The target is the Holliday junction resolvase RecU from Burkholderia: MSIVWKDAESEFESFFAPFGKRAHVQRLTDTAYVRGSTGRAASFKDAQPSDYIITLEGTTFYAEVKSTQSEPSFPFSMIKKSQWAAARMVTAAGGHYRFYIRRETTKRWYVVPAVVFITHTAKSIRWHEIDGYLI

The starting binder is a nanobody, numbered sequentially along its chain: QVQLVESGGGLVQAEGSLRLSCLVSGDIPSNSSKGWYRQAPGKQREFVARITSDGSIAYADSVRGRFTISKDNSKKTLYLQMGSLQPEDTAVYYCRLAFVPEYWGQGTQVTVSS

Backbone model:
Amino acid sequence: MSIVWKDAESEFESFFAPFGKRAHVQRLTDTAYVRGSTGRAASFKDAQPSDYIITLEGTTFYAEVKSTQSEPSFPFSMIKKSQWAAARMVTAAGGHYRFYIRRETTKRWYVVPAVVFITHTAKSIRWHEIDGYLI
Amino acid sequence: QVQLVESGGGLVQAEGSLRLSCLVSGDIPSNSSKGWYRQAPGKQREFVARITSDGSIAYADSVRGRFTISKDNSKKTLYLQMGSLQPEDTAVYYCRLAFVPEYWGQGTQVTVSS
Repeated sequence: MSIVWKDAESEFESFFAPFGKRAHVQRLTDTAYVRGSTGRAASFKDAQPSDYIITLEGTTFYAEVKSTQSEPSFPFSMIKKSQWAAARMVTAAGGHYRFYIRRETTKRWYVVPAVVFITHTAKSIRWHEIDGYLI
Repeated sequence: QVQLVESGGGLVQAEGSLRLSCLVSGDIPSNSSKGWYRQAPGKQREFVARITSDGSIAYADSVRGRFTISKDNSKKTLYLQMGSLQPEDTAVYYCRLAFVPEYWGQGTQVTVSS
């Protein structure tokens, strides 16, 4: 059988199926609304911190899903400013922020803690530099 | 739930050897990747070695040729055989299960004296 997941986010979500009710997968594509400073509710469109918030067996983390044909590196230009900001703030607070990256040339996934990208000084990271995070 | 428990750390003289073990328990997806990472005082956690579900092995350059990762699926145990140990290998060593979220063990201290 040669069924290939075309949508990286659909394949990502399928990873949680074996956990059943022990996993809650929340996609963050909707606009968040916040109460305004005037004492009345106000609606604002805010950039999302990540594609998902996941709770698995009591641990909650942010998950950003990316995919690319790029070789030999994953380009950091794929990461939005809001996502960088969230990754830095969550990590500094002791929380968990993870990048789930499908390398389209191999269809293999890397699960990379945000600190690895935050502390990397170049504008991209070679696939072999994150080979330890291949799943 | 998934749990990872490291053991086998300790104090060893330079050029010595240690074998670390990581017992993995819980409902684990068959395509999970397993690995070892380490953190020295004042440094960031760094990759040491990993083995994927299909048996692909990678090592950090700093340990290639000195360390060997292996697994025993029947015992649900991941191993790291560490040889030719140097003071620079002193760190807390962590077992990691990398799949959906990563799972980490509590760490085991390895101290290499000169």

All structures and binding effects described here come from computation, and however plausible they look, none has been measured.

What does A58->P do in the binder's CDR2? Predicted affinity falls. A58 only grazes the target's D131, yet with proline the complex cannot be modelled reliably. Proline restricts the backbone and removes an amide hydrogen, so it may distort this part of the binder.

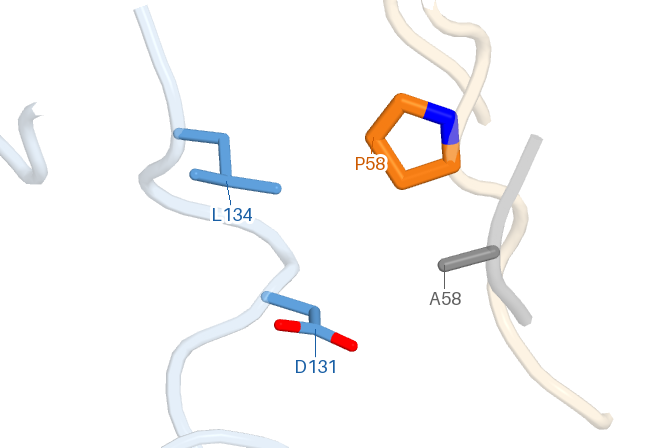
A58->P near the target's D131 and L134, with the old side chain gray, the new one orange and target residues blue. Each close-up shows one of several predicted models, with close polar atoms joined by dashes; the text goes by what most predictions agree on, which may be fewer bonds.

How does D54->Y, also in CDR2, fare? The mutation is predicted to be damaging. The binder's D54 forms a salt bridge with the target's R108, whereas the tyrosine variant has no dependable placement. A large, neutral ring may be a poor substitute for a short polar group beside that arginine.

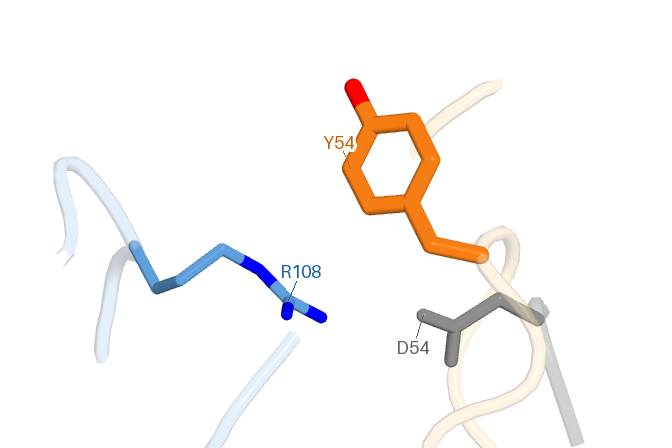
D54->Y beside the target's R108.

What follows from S33->F in CDR1? The variant is predicted to bind more weakly. The binder's S33 hydrogen-bonds to the backbone of the target's L134 and rests against I135. Phenylalanine's side chain cannot make that bond, which may be why its binding mode is uncertain. The starting design remains the running best.

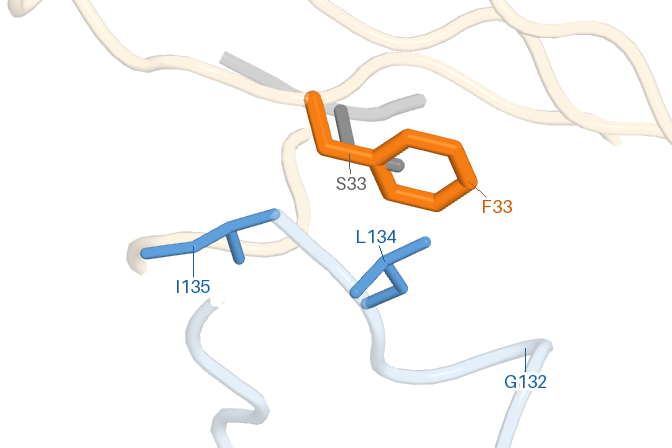
S33->F with the target's G132, L134 and I135.

What happens with D54->T + A58->K + P101->I, spanning CDR2 and CDR3? Predicted affinity rises, and this becomes the running best. The binder's T54 trades the salt bridge to the target's R108 for a hydrogen bond and packing, while K58 reaches the target's D131 and pairs with its charge. I101 keeps proline's contacts with the target's L56 and F61 and adds R98. The binder's Y37 and R50 give up some packing. Any of the three mutations could account for the gain.

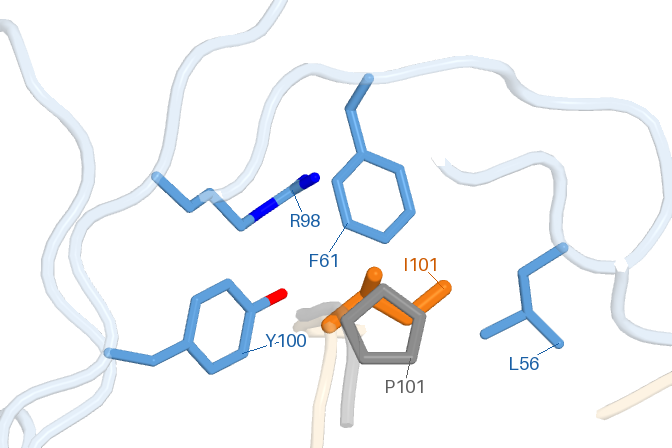
P101->I among the target's L56, F61, R98 and Y100.

What is the effect of T54->A + F99->W + V100->D, in the same two loops? The step is predicted to be severely damaging, and no trustworthy complex emerges. In the running best, F99 lies against the target's F15, F19 and I135, while V100 meets the target's F15, F16, F19 and Y100. The step enlarges one of these side chains, puts a charge on the other and removes the hydroxyl that bonds to the target's R108. Their separate costs are unknown.

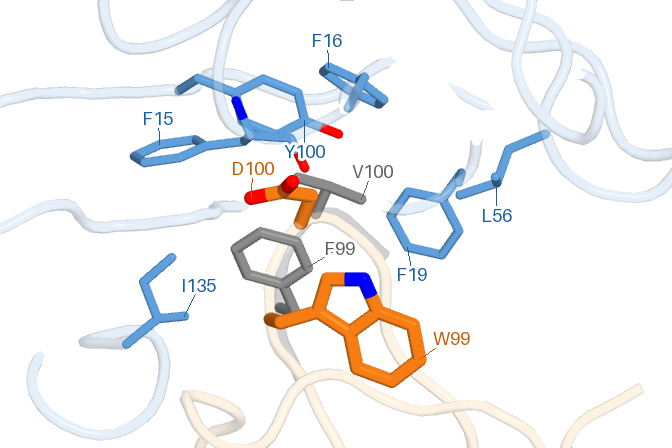
V100->D + F99->W, laid onto the earlier design's pose, near the target's F15, F16, F19 and Y100.

How does P29->I + K58->H + V100->M, one mutation in each CDR, compare? Predicted affinity falls sharply, and the binder's position becomes unclear. Its P29 has no lasting target contact, but may shape CDR1. Histidine is unlikely to keep lysine's salt bridge to the target's D131, and methionine is longer and more flexible than the valine nestled among the target's phenylalanines. This step alone cannot apportion the loss.

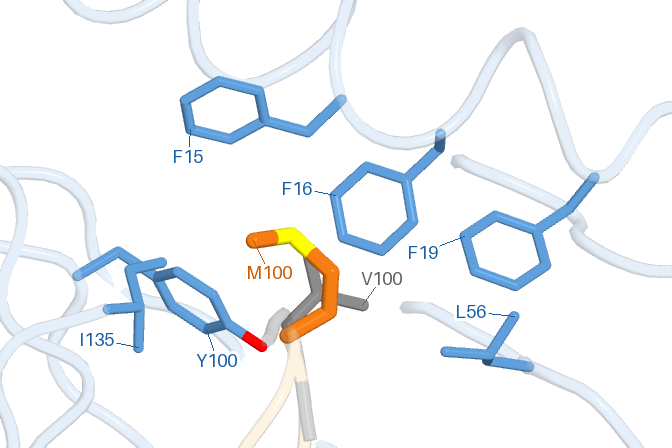
V100->M near the target's F15, F16, F19 and Y100.

What does F99->I do by itself in CDR3? The variant is predicted to bind far more weakly, with no well-defined arrangement on the target. Both side chains are hydrophobic, so that property is evidently not enough. The flat ring of the binder's F99 probably fits the target's helical F15 and F19 in a way that a shorter, branched chain cannot.

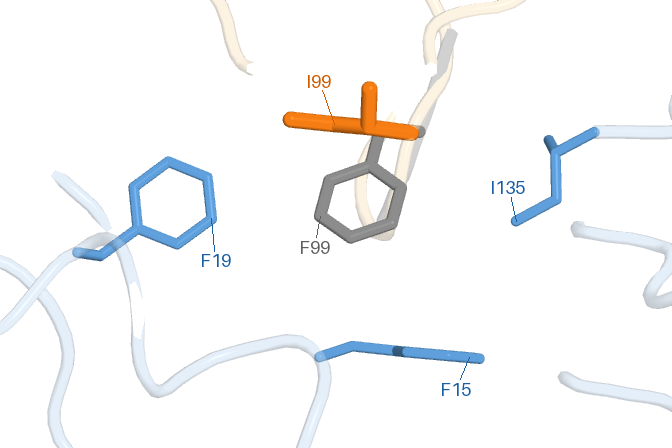
F99->I beside the target's F15, F19 and I135.

Where does T52->A + S53->L + I101->V, in CDR2 and CDR3, lead? Predicted affinity falls. The binder's A52 no longer leans on the target's L134, and L53 replaces serine's hydrogen bond to the I135 backbone with packing. V101 touches the same target residues as isoleucine. The binder's P29 and Y37 gain contacts, but T54 loses its bond to the target's R108. The weakened CDR2 contacts are a plausible cause, though nothing isolates them.

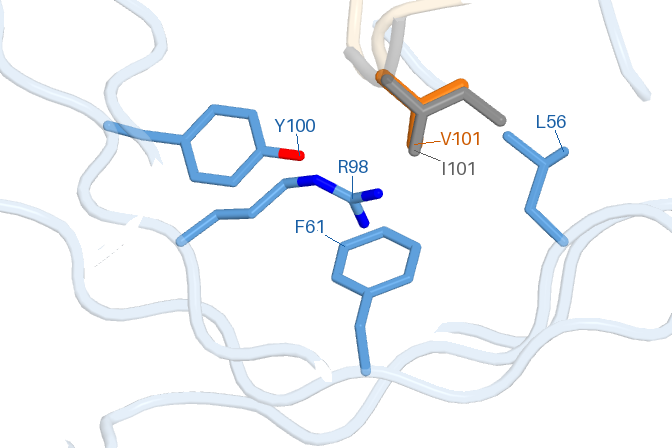
I101->V among the target's L56, F61, R98 and Y100.

What about T52->M + A98->F + V100->W, again in CDR2 and CDR3? The combination is predicted to be damaging. The binder's T52 sits against the target's L134, A98 just reaches I135, and V100 occupies the phenylalanine patch. All three side chains grow, so crowding is possible, but the modelled complex is too uncertain to show where.

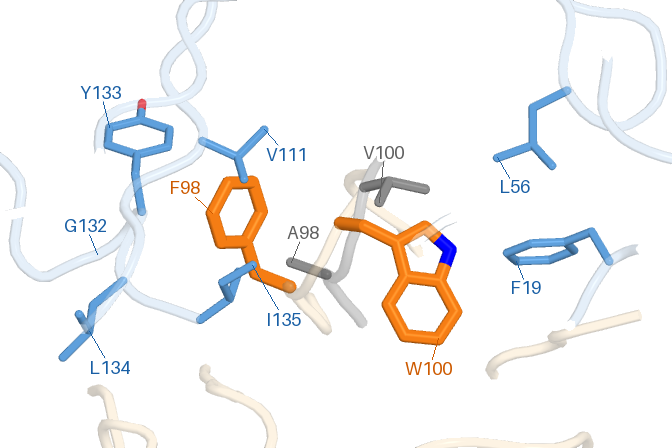
V100->W + A98->F near the target's F19, V111, Y133 and I135.

How does A98->L in CDR3 fare on its own? Predicted affinity rises substantially, giving a new running best. Where alanine only skims the target's I135, leucine contacts V111, Y133 and I135 together, apparently filling a hydrophobic hollow between a strand and the end of the target chain. The binder's S53 also gains a backbone-to-backbone hydrogen bond with I135.

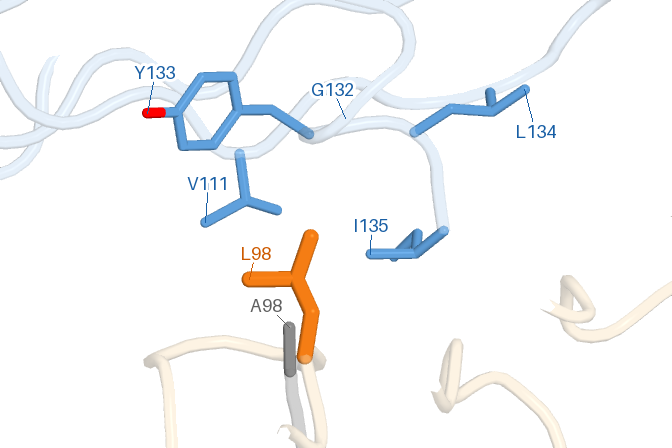
A98->L with the target's V111, Y133 and I135.

What comes of T52->Y in CDR2? The mutation is predicted to be advantageous and is carried forward. The binder's T52 hydrogen-bonds to the target's R108 and touches L134. Tyrosine keeps the L134 contact and bonds instead to the backbone of D131. The binder's R50 loses its salt bridge to D131 but settles against G132, and T54 loses its hydrogen bond to R108. A ring with a distant hydroxyl seems to suit this target loop well enough to outweigh those losses.

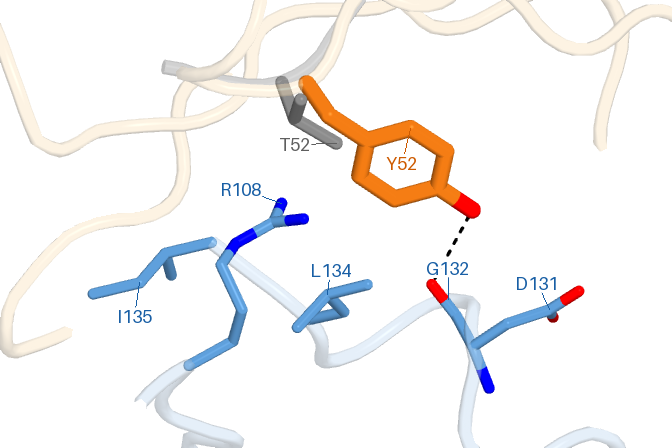
T52->Y near the target's R108, D131 and L134.

What does S33->R + F99->S + Y103->G do across CDR1 and CDR3? Predicted affinity falls steeply, and the binder shifts on the target. Its R33 bonds to the backbones of the target's G132 and L134, but S99 abandons F15 and F19, and G103 loses tyrosine's faint contacts. The binder's Y52 and R96 also lose hydrogen bonds, despite new contacts from P29 and V100. Removing the ring at position 99 is a likely contributor, given the result of F99->I.

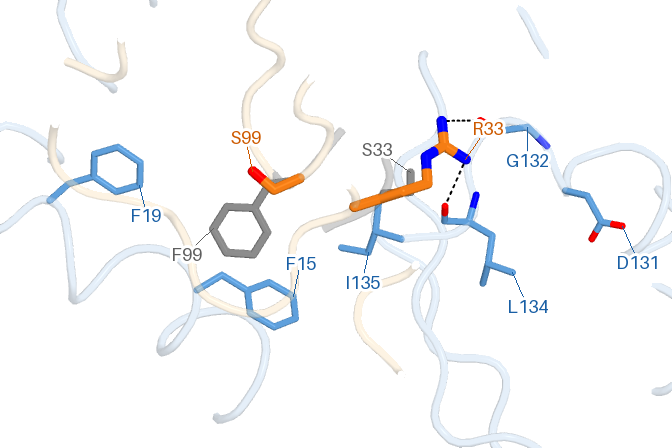
S33->R + F99->S with the target's F15, F19, G132 and L134.

How does E102->S in CDR3 turn out? It is predicted to be tolerated, with no clear gain, so the running best stays. The binder's E102 forms a salt bridge with the target's R98 in the starting design, but by now it only brushes Y133. Serine makes no persistent contact, and there seems to be little to lose.

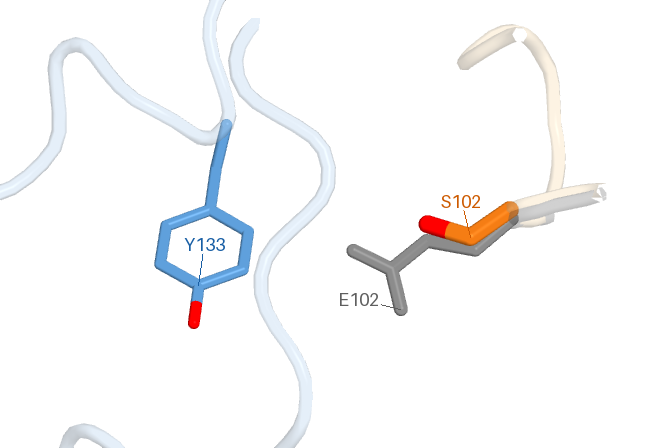
E102->S near the target's Y133.

What is the result of N31->V + S32->L + Y52->L in CDR1 and CDR2? The variant is predicted to bind much more weakly. The binder's positions 31 and 32 both lose touch with the target's I135. L52 still meets L134 but has no hydroxyl for the D131 backbone, and the binder's S33 loses its bond to L134. New contacts from the binder's D27 to the target's R22, and from P29 to P18 and F19, apparently cannot offset this looser hold on the target's final residues.

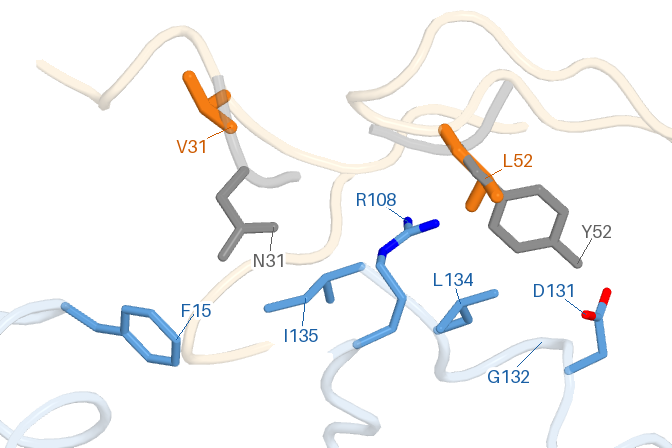
Y52->L + N31->V near the target's D131, L134 and I135.

What does V100->D do alone in CDR3? Predicted affinity falls. The binder's D100 keeps the backbone hydrogen bond to the target's Y100 and still touches F16 and F19, but loses F15, while the neighbouring F99 loses the target's F19. A carboxylate is probably costly to bury among aromatic rings. This mutation may therefore explain part of the earlier loss with T54->A + F99->W + V100->D.

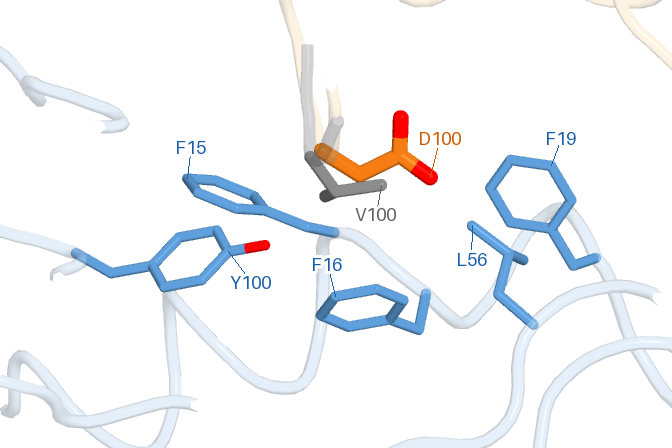
V100->D among the target's F15, F16, F19 and Y100.

How does R50->N + Y52->P + L98->I, in CDR2 and CDR3, compare? It is predicted to be highly damaging. The binder's N50 adds hydrogen bonds to the backbones of the target's D131 and L134, I98 keeps leucine's partners, and the framework's Y37 and F47 gain contacts. However, P52 loses tyrosine's hydrogen bond, T54 leaves the target's R108, and K58 loses its salt bridge. Proline may disturb CDR2, but the contacts do not readily explain so large a drop.

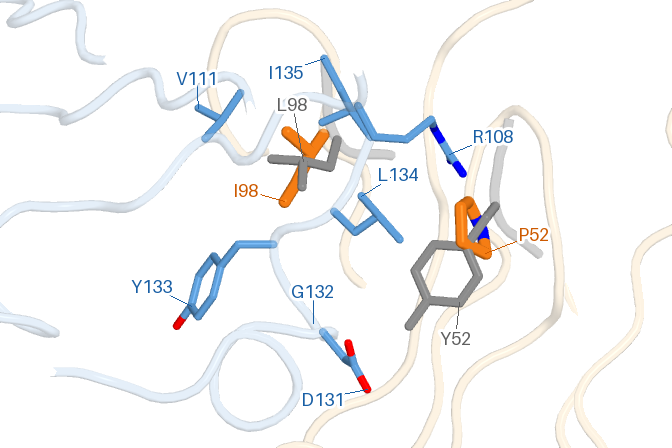
L98->I + Y52->P with the target's V111, D131, Y133 and L134.

What happens with I101->L in CDR3? Predicted affinity is essentially unchanged, and isoleucine stays. Leucine covers the target's L56, F61 and R98 as before and adds T59, while the binder's V100 slips away from the target's F19. This site appears to accept either aliphatic shape.

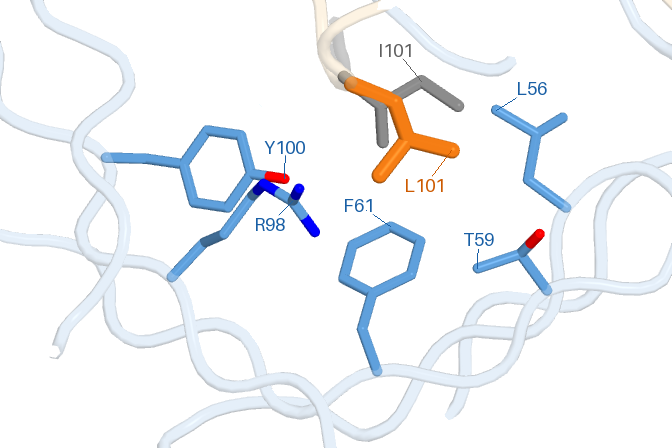
I101->L among the target's L56, T59, F61 and R98.

What does K58->H do by itself in CDR2? It is predicted to be tolerated, and lysine is retained. Histidine gives up the salt bridge and hardly reaches the target's D131, so that charge pair seems to contribute little here. This suggests that the earlier loss with P29->I + K58->H + V100->M owes more to the other two mutations, although the running best has since changed.

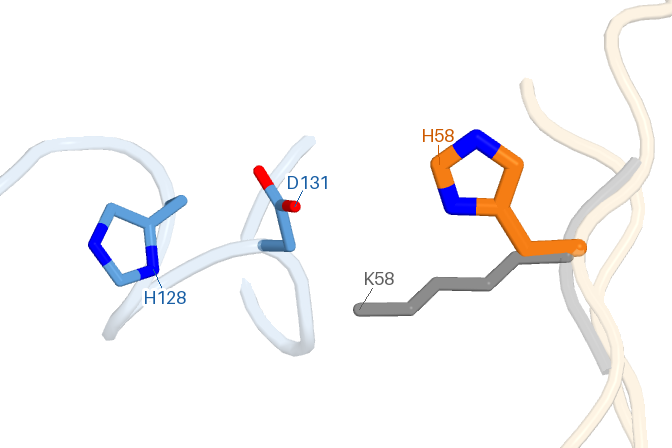
K58->H near the target's H128 and D131.

The best design overall carries T52->Y + D54->T + A58->K + A98->L + P101->I. It is predicted to bind far more tightly than the starting nanobody, with a confidently modelled interface: QVQLVESGGGLVQAEGSLRLSCLVSGDIPSNSSKGWYRQAPGKQREFVARIYSTGSIKYADSVRGRFTISKDNSKKTLYLQMGSLQPEDTAVYYCRLLFVIEYWGQGTQVTVSS

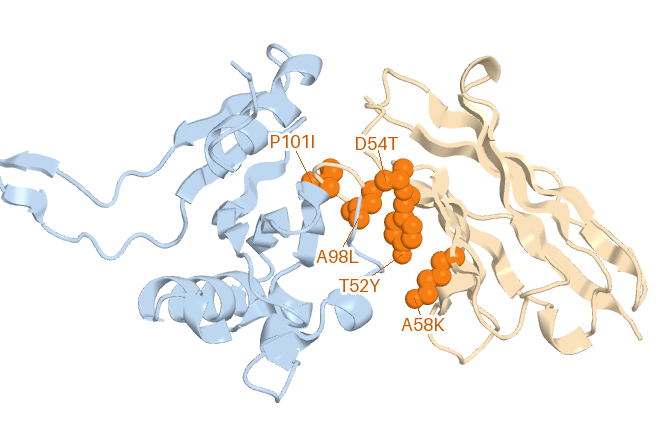
The whole final complex, with the target pale blue, the binder pale orange and the side chains that differ from the start as orange spheres.

Against this target, the predictions favor a hydrophobic CDR3 with a particular shape at each position. Leucine at 98, the clearest single gain, lies against the target's V111, Y133 and I135. Phenylalanine at 99 and valine at 100 cover the target's F15, F16 and F19, while isoleucine or leucine at 101 meets its L56, F61 and R98.

The predictions also favor hydrogen bonds to the backbone of the target's D131 to I135, supplied by the binder's S33, Y52, S53 and R96. Threonine at 54 is compatible with the target's R108, and the charges at binder positions 58 and 102 appear dispensable. The substitutions to avoid, by these predictions, are phenylalanine at 33, tyrosine at 54, proline at 58, isoleucine at 99 and aspartate at 100. Combinations that remove the aromatic ring at 52 or 99 are also disfavored, even when they create new contacts elsewhere.